Interviewer: The target is a pentapeptide repeat-containing protein from Anaerolineae, possibly just one domain of it: MTVDEFLDKYYEGENNFEGVDLSGQNLEGLRLTDLNFSGANFAGANLEGAFLEGANLTNANLSGANLRGAELDRTNLTGANTAGANFDGAFFSSTIMPDGSVK

The starting design is a minibinder of 89 residues: SKKIKKERMLEALRGLMKRALRVAKKAELGEWDDIFERIERIAKLLRRPKIGKKIVKEAKKKVKDPEDGIKKLKEVFEKYLKEAEEEED

In silico complex, binder last:
Amino acid sequence: MTVDEFLDKYYEGENNFEGVDLSGQNLEGLRLTDLNFSGANFAGANLEGAFLEGANLTNANLSGANLRGAELDRTNLTGANTAGANFDGAFFSSTIMPDGSVK
Amino acid sequence: SKKIKKERMLEALRGLMKRALRVAKKAELGEWDDIFERIERIAKLLRRPKIGKKIVKEAKKKVKDPEDGIKKLKEVFEKYLKEAEEEED
Repeated sequence: MTVDEFLDKYYEGENNFEGVDLSGQNLEGLRLTDLNFSGANFAGANLEGAFLEGANLTNANLSGANLRGAELDRTNLTGANTAGANFDGAFFSSTIMPDGSVK
Repeated sequence: SKKIKKERMLEALRGLMKRALRVAKKAELGEWDDIFERIERIAKLLRRPKIGKKIVKEAKKKVKDPEDGIKKLKEVFEKYLKEAEEEED
């Protein structure tokens, strides 16, 4: 799925993006708040400064993703693969981490 | 459907403002061109390139130094967000 296809569905009111493949896509600064990305593939994606508050990223693949400055308040990362992901300057508050702990 | 699209567009543009202002708070002299490039690029990703161009054009006129620039950038953003909110689609 391209970022353009994602935005088409998003602007039509879709909230469920379970299992979508957005690997390598440029999602910088996008508002992804409260969306369901369970099992989604974000490998190598650019999520710098993305608004992910309340998003469901359970079991998502974030390997190698750029999450610099991303807003992760209340984000659920349970079971997510974060190997090689960059969280520098990301905002955590009540965030469920990949191991299930709360940050 | 048209109402949801407009709401999502406005919220996305408000997110762009929040991000731009956050980056600007850490900006040093000479970094404002990068802020303006980010505004235009993200506005294009949000499918509103004309709003992004208007914000940057007006902000460049008003932002003369970093100390006052954040307030003026916010004022320019709020002006064009209000115009976008009042548009009919």

Where do they meet?

Designer: The binder's first two helices and the loop after them face a helical stretch of the target, including Y10 and Y11, and neighbouring loops bearing acidic E28, E48 and E71, basic R31, and aromatic F51 and F91. All structures here are computed, and each effect comes from comparing predicted interfaces rather than from measurement.

Interviewer: With the starting design as the reference, what does I42S do?

Designer: The predicted effect is neutral. In binder helix 2, isoleucine rests against target E28, whereas the smaller serine only grazes target G29. Binder K18 also leaves target F51. Neither contact seems essential, and the reference stays.

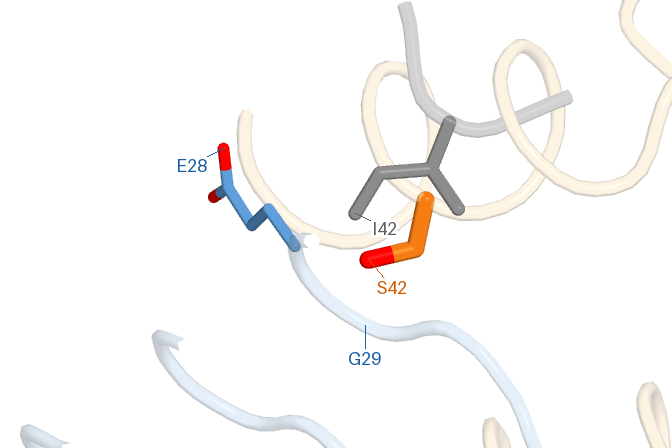
I42S near target E28 and G29, with the old side chain gray, the new one orange and target residues blue. Dashes in these pictures mark polar contacts in a single prediction; the text counts only contacts that most of the models share.

Interviewer: What about R8N, R19Y and R41E together?

Designer: They make no appreciable difference, so none is kept. In helix 1, N8 holds on to target Y10 and Y11 but loses arginine's reach to G13, E14 and N15. Y19 trades salt bridges with target E28 and E48 for a hydrogen bond to E28 and packing across E28, G29, G49 and F51. In helix 2, E41 gives up a salt bridge to target E28, while binder R22 gains hydrogen bonds to the target backbone. Gains and losses may cancel.

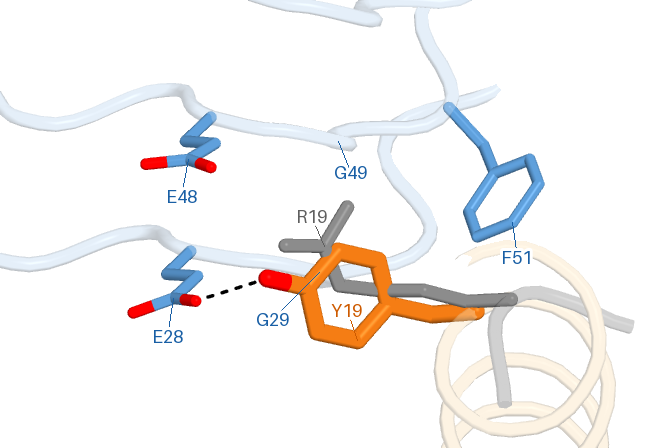
R19Y with target E28, G29, E48, G49 and F51.

Interviewer: How does R22M fare?

Designer: It comes out level with the reference. Methionine preserves this helix 1 position's packing on target F91 but cannot form the salt bridge with E71, and binder E11 loses touch with target R31. The charge at 22 appears dispensable here, but arginine stays.

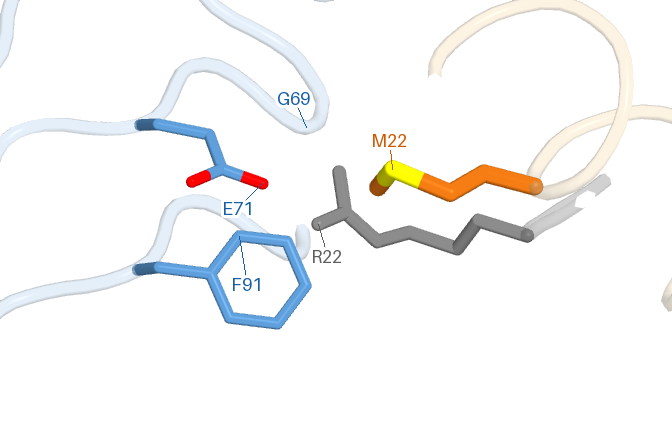
R22M with target G69, E71 and F91.

Interviewer: And S1W, at the binder's N-terminus?

Designer: The predicted effect is negative. Serine only brushes target Y11 and E12, and with tryptophan the binder has no reliable placement. A bulky ring may be awkward there, but there are no contacts to confirm that. The mutation is dropped.

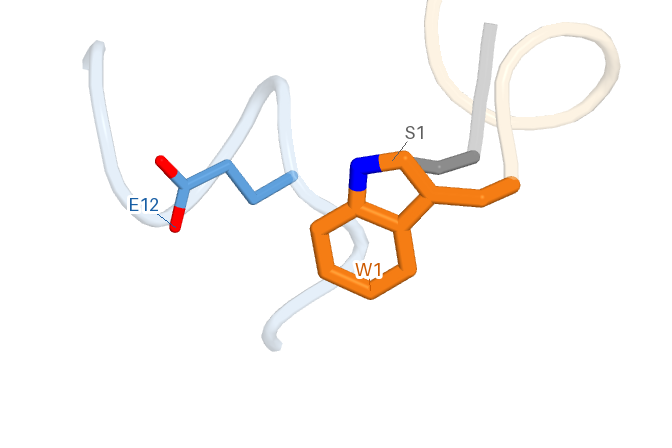
S1W near target E12.

Interviewer: What happens with A12Q?

Designer: The predicted effect is strongly positive. Alanine in helix 1 scarcely reaches target Y11 and R31. Glutamine packs against target Y10 and R31 and hydrogen-bonds to Y10 and the R31 backbone. Its length and amide tip probably fill an underused space while satisfying polar groups. Binder E11 also gains a hydrogen bond to target Y10, and binder R19 and R22 gain packing on target F51 and E71. This becomes the reference.

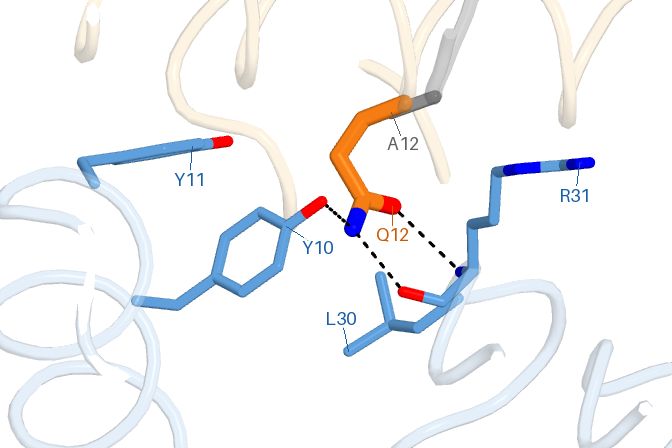
A12Q with target Y10, Y11, L30 and R31.

Interviewer: Next door, what does E11D do?

Designer: Essentially nothing changes in the predicted outcome. The shorter aspartate still lies against target R31 but loses glutamate's salt bridge to it and the hydrogen bond to target Y10. Those bonds apparently add little, and the reference is unchanged.

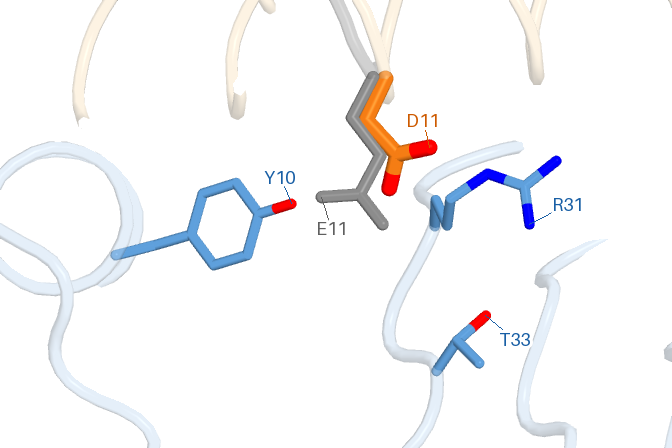
E11D with target Y10, R31 and T33.

Interviewer: Now R22K, R38K and K44E together?

Designer: Their combined effect is neutral, and they are left behind. K22 still pairs with target E71 and packs on F91. In helix 2, K38 keeps the salt bridge to target E28 but not E48, and position 44 has no lasting contact either way. Lysine seems an adequate substitute, preserving the charge facing these acidic loops.

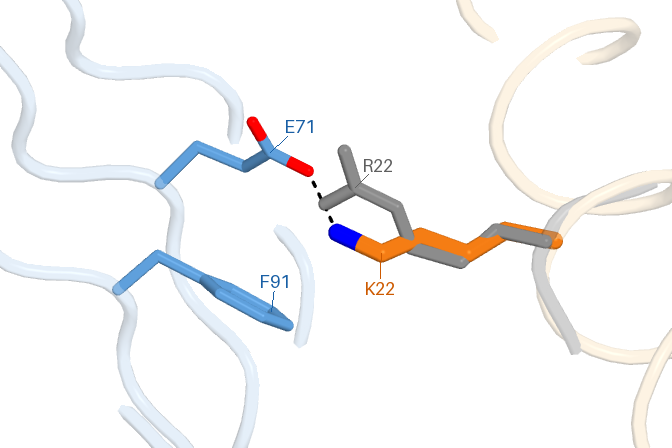
R22K with target E71 and F91.

Interviewer: What about R19Y by itself?

Designer: It has a large positive predicted effect. In this reference, R19 merely packs on target F51. Tyrosine spreads across target E28, G29, G49 and F51 and hydrogen-bonds to E28. Glycines leave the backbone exposed, which plausibly suits a flat ring. Binder L45 also gains packing on target L7. The earlier neutral trial with Y19 lacked Q12 and included other mutations, either of which could have hidden the benefit. Y19 joins Q12 in the reference.

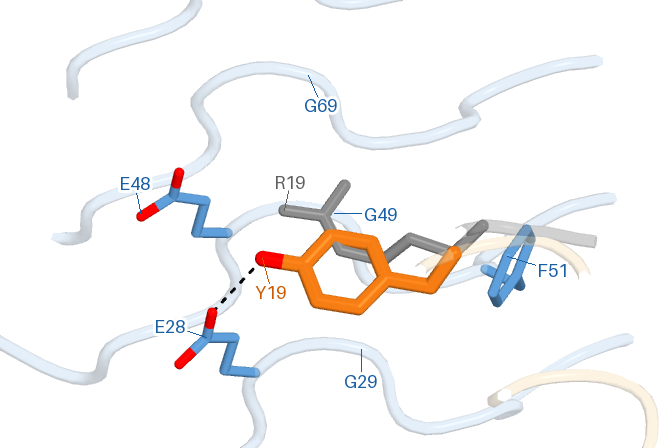
R19Y with target E28, G29, E48, G49, F51 and G69.

Interviewer: What does I70E do in helix 4?

Designer: The prediction is about the same, as might be expected when neither side chain makes steady contact with the target. Isoleucine stays.

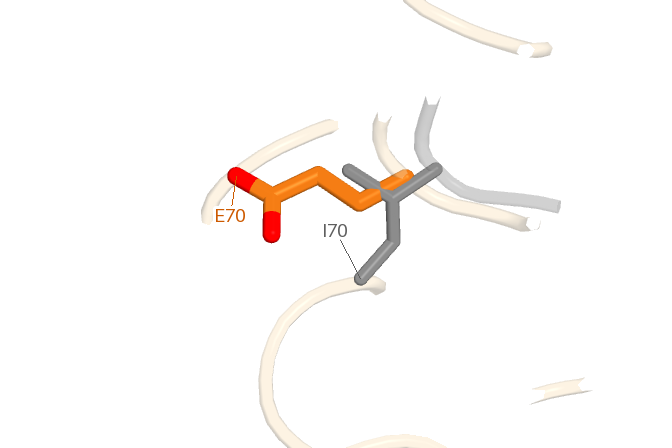
I70E, with no target residue close enough to be drawn.

Interviewer: And G15D with W32H and R48Q?

Designer: The net effect is neutral. In helix 1, glycine hardly meets target G29 and F51, while aspartate packs on target R31 and F51 and forms a salt bridge with R31. Binder positions 32 and 48 stay out of contact. Binder K26 comes near the like charge of target R68, which might offset the new pairing. The set is not kept.

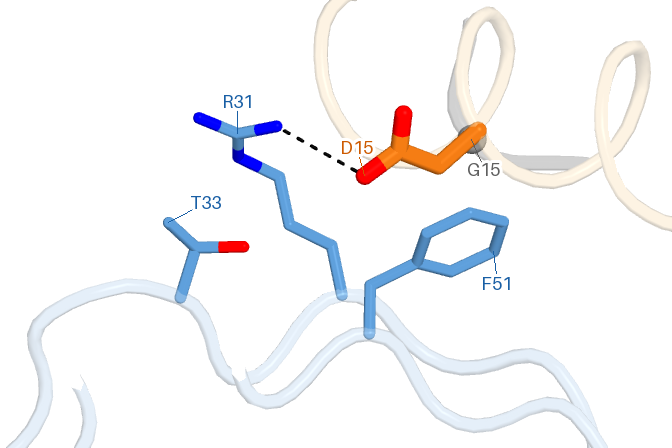
G15D with target R31, T33 and F51.

Interviewer: How about K5R?

Designer: No real effect is predicted. Both long, basic side chains lie against target Y11 from the start of helix 1, so they seem interchangeable. The reference keeps lysine.

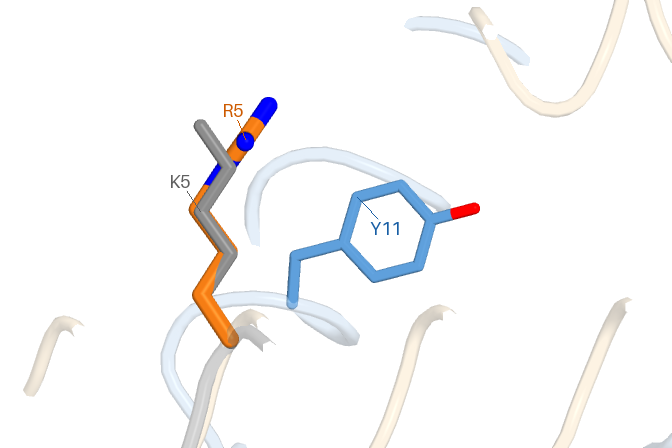
K5R with target Y11.

Interviewer: What comes of Y19N, R22Y and R38Y?

Designer: Together they have a negative predicted effect. N19 touches target F51 and hydrogen-bonds to the G49 backbone, but loses the ring's broad coverage and its bond to E28. Y22 keeps target F91 while losing E71 and the G69 backbone. Y38 forfeits the salt bridges to target E28 and E48. Binder L45 and R47 also lose contacts with the target's helical stretch. Removing Y19 is a likely contributor, though this trial cannot apportion the blame. All are discarded.

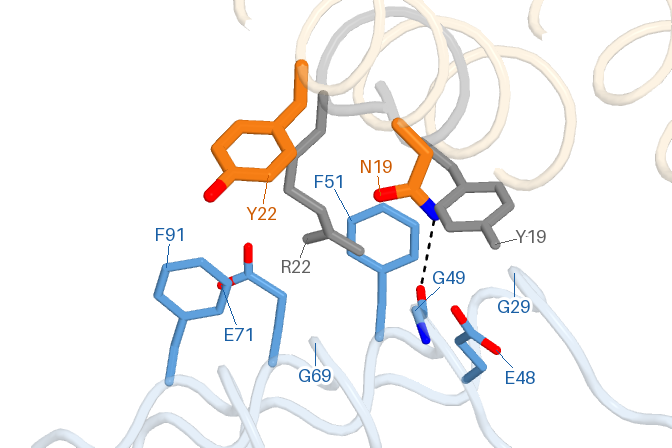
Y19N and R22Y with target G29, E48, G49, F51, G69, E71 and F91.

Interviewer: And R8N alone?

Designer: The predicted effect is negative, so R8 stays. Arginine hydrogen-bonds to target N15 and the backbones of Y10 and E14, and packs on Y10, Y11 and G13. Asparagine retains only the Y10 and Y11 contacts, apparently being too short to span the loop. That cost may have masked the benefit of Y19 when they appeared together.

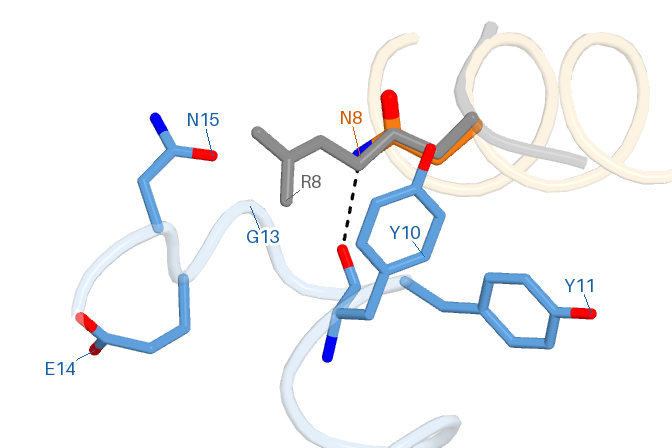
R8N with target Y10, Y11, G13, E14 and N15.

Interviewer: What if R8N comes with R41Y and I42K?

Designer: Then the effect is strongly negative, and the reference stands. No trustworthy pose emerges, so the new contacts are unknown. The mutations replace R8's hydrogen-bonding side chain along with R41 and I42, which both meet target E28. Disturbing separate patches at once may be too much, but the individual shares are unclear.

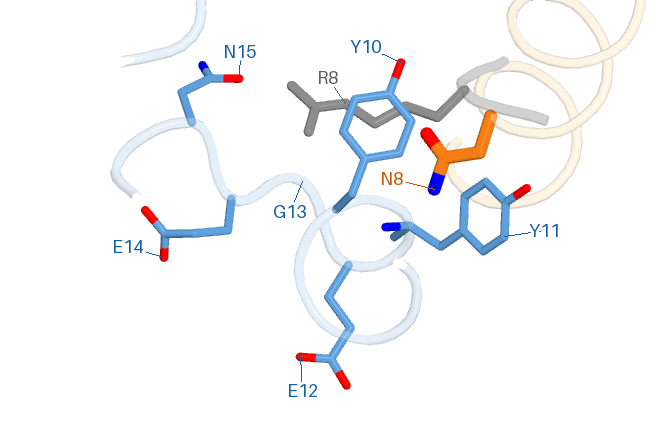
R8N, with the variant laid onto the earlier design's pose, near target Y10, Y11, E12, G13, E14 and N15.

Interviewer: What does R41K do?

Designer: It leaves the prediction about where it was. Lysine loses the salt bridge to target E28 and just skims N26, while binder K18 approaches the like charge of target R31. That bridge looks expendable, perhaps because binder Y19 and R38 also engage E28. R41 remains.

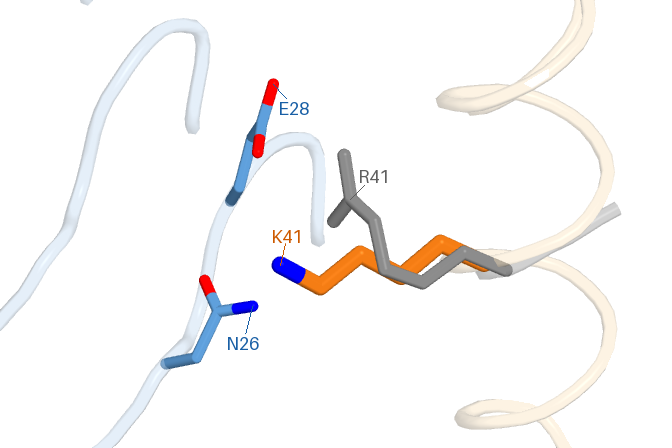
R41K with target N26 and E28.

Interviewer: How do E11K, L46Q and R47P fare?

Designer: Their predicted effect is strongly negative, with no dependable pose, and they are dropped. In the reference, binder E11 pairs with target R31, the L46 backbone hydrogen-bonds to target Y11, and R47 engages target D4 and D8. Lysine could repel R31, glutamine makes the end of helix 2 more polar, and proline removes a charge while constraining the loop. Any of these might matter.

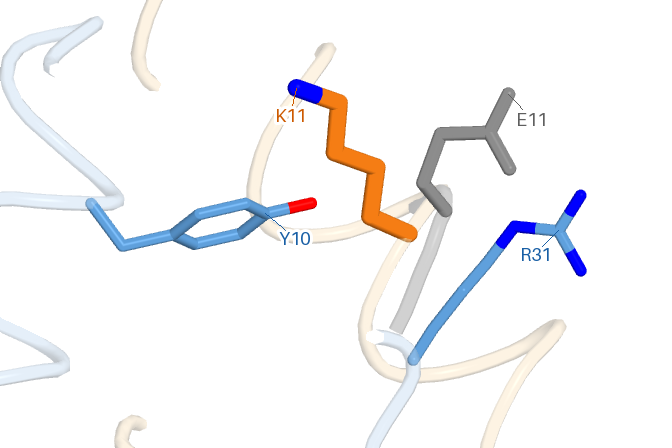
E11K, with the variant laid onto the earlier design's pose, near target Y10 and R31.

Interviewer: What about E11A, G15D and D34R?

Designer: The predicted effect is positive. A11 still packs on target R31 but gives up the salt bridge. D15 supplies one instead and packs on target R31 and F51, which glycine could hardly do. Position 34 in helix 2 has no steady contact before or after. Perhaps R31 is better served by an acid at 15 without another at 11, since G15D was neutral in a set that retained E11. No mutation is isolated, though, and all three enter the reference.

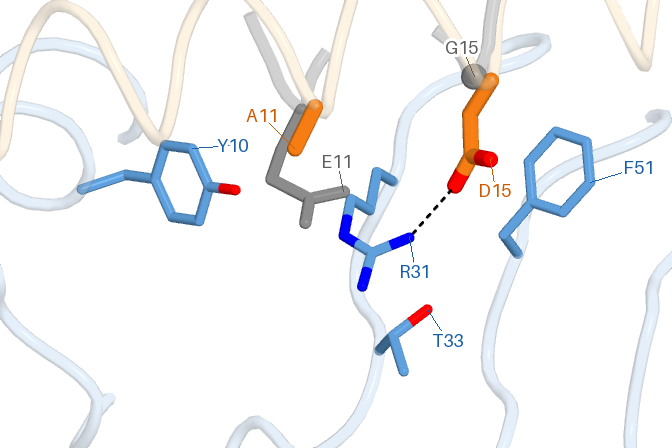
G15D and E11A with target Y10, R31, T33 and F51.

Interviewer: And M9L, K26A and W32H?

Designer: A large negative effect is predicted, so they are not adopted. Leucine in helix 1 packs on target Y11 as methionine does, and positions 26 and 32 have no stable target contact either way. Elsewhere, binder R38 loses its salt bridge to target E48, and I42 leaves target E28. Helix 2 may shift, but the contacts do not explain so large a drop.

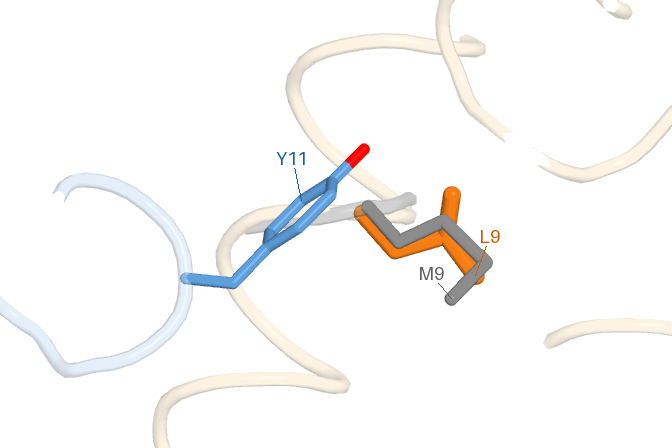
M9L with target Y11.

Interviewer: Which design is best overall?

Designer: The one carrying E11A, A12Q, G15D, R19Y and D34R, whose predicted interface is confident and far better than the starting one: SKKIKKERMLAQLRDLMKYALRVAKKAELGEWDRIFERIERIAKLLRRPKIGKKIVKEAKKKVKDPEDGIKKLKEVFEKYLKEAEEEED

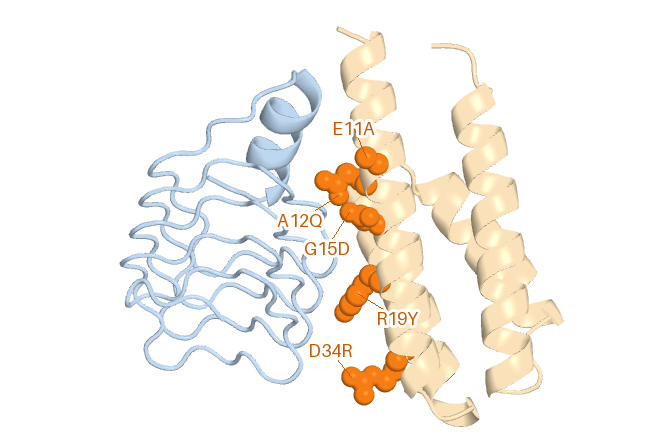
The final complex, with the target pale blue, the binder pale orange and side chains that differ from the start as orange spheres.

Interviewer: So what does this target want from a binder?

Designer: The predictions most clearly favor three side chains on helix 1: a long hydrogen-bond donor, R8, reaching from target Y10 to N15; an amide, Q12, between target Y10 and R31; and an aromatic ring with a hydroxyl, Y19, across target E28, G29, G49 and F51. An acid at 15 facing target R31, with alanine at 11, is favored as part of a combination that includes R34.

Around that core, the best model has binder K5 and M9 against target Y11, L45 on the hydrophobic target residues V3, L7 and L30, and basic R22, R38, R41 and R47 facing target acids. Individual salt bridges from 11, 22 and 41 appear optional, and position 42 tolerates serine in the starting design.

The predictions argue against shortening R8 to asparagine or putting tryptophan at position 1. With less certainty, because these mutations come in groups, they also discourage giving up Y19, placing a positive charge at 11, disrupting L46 and R47, or combining M9L, K26A and W32H.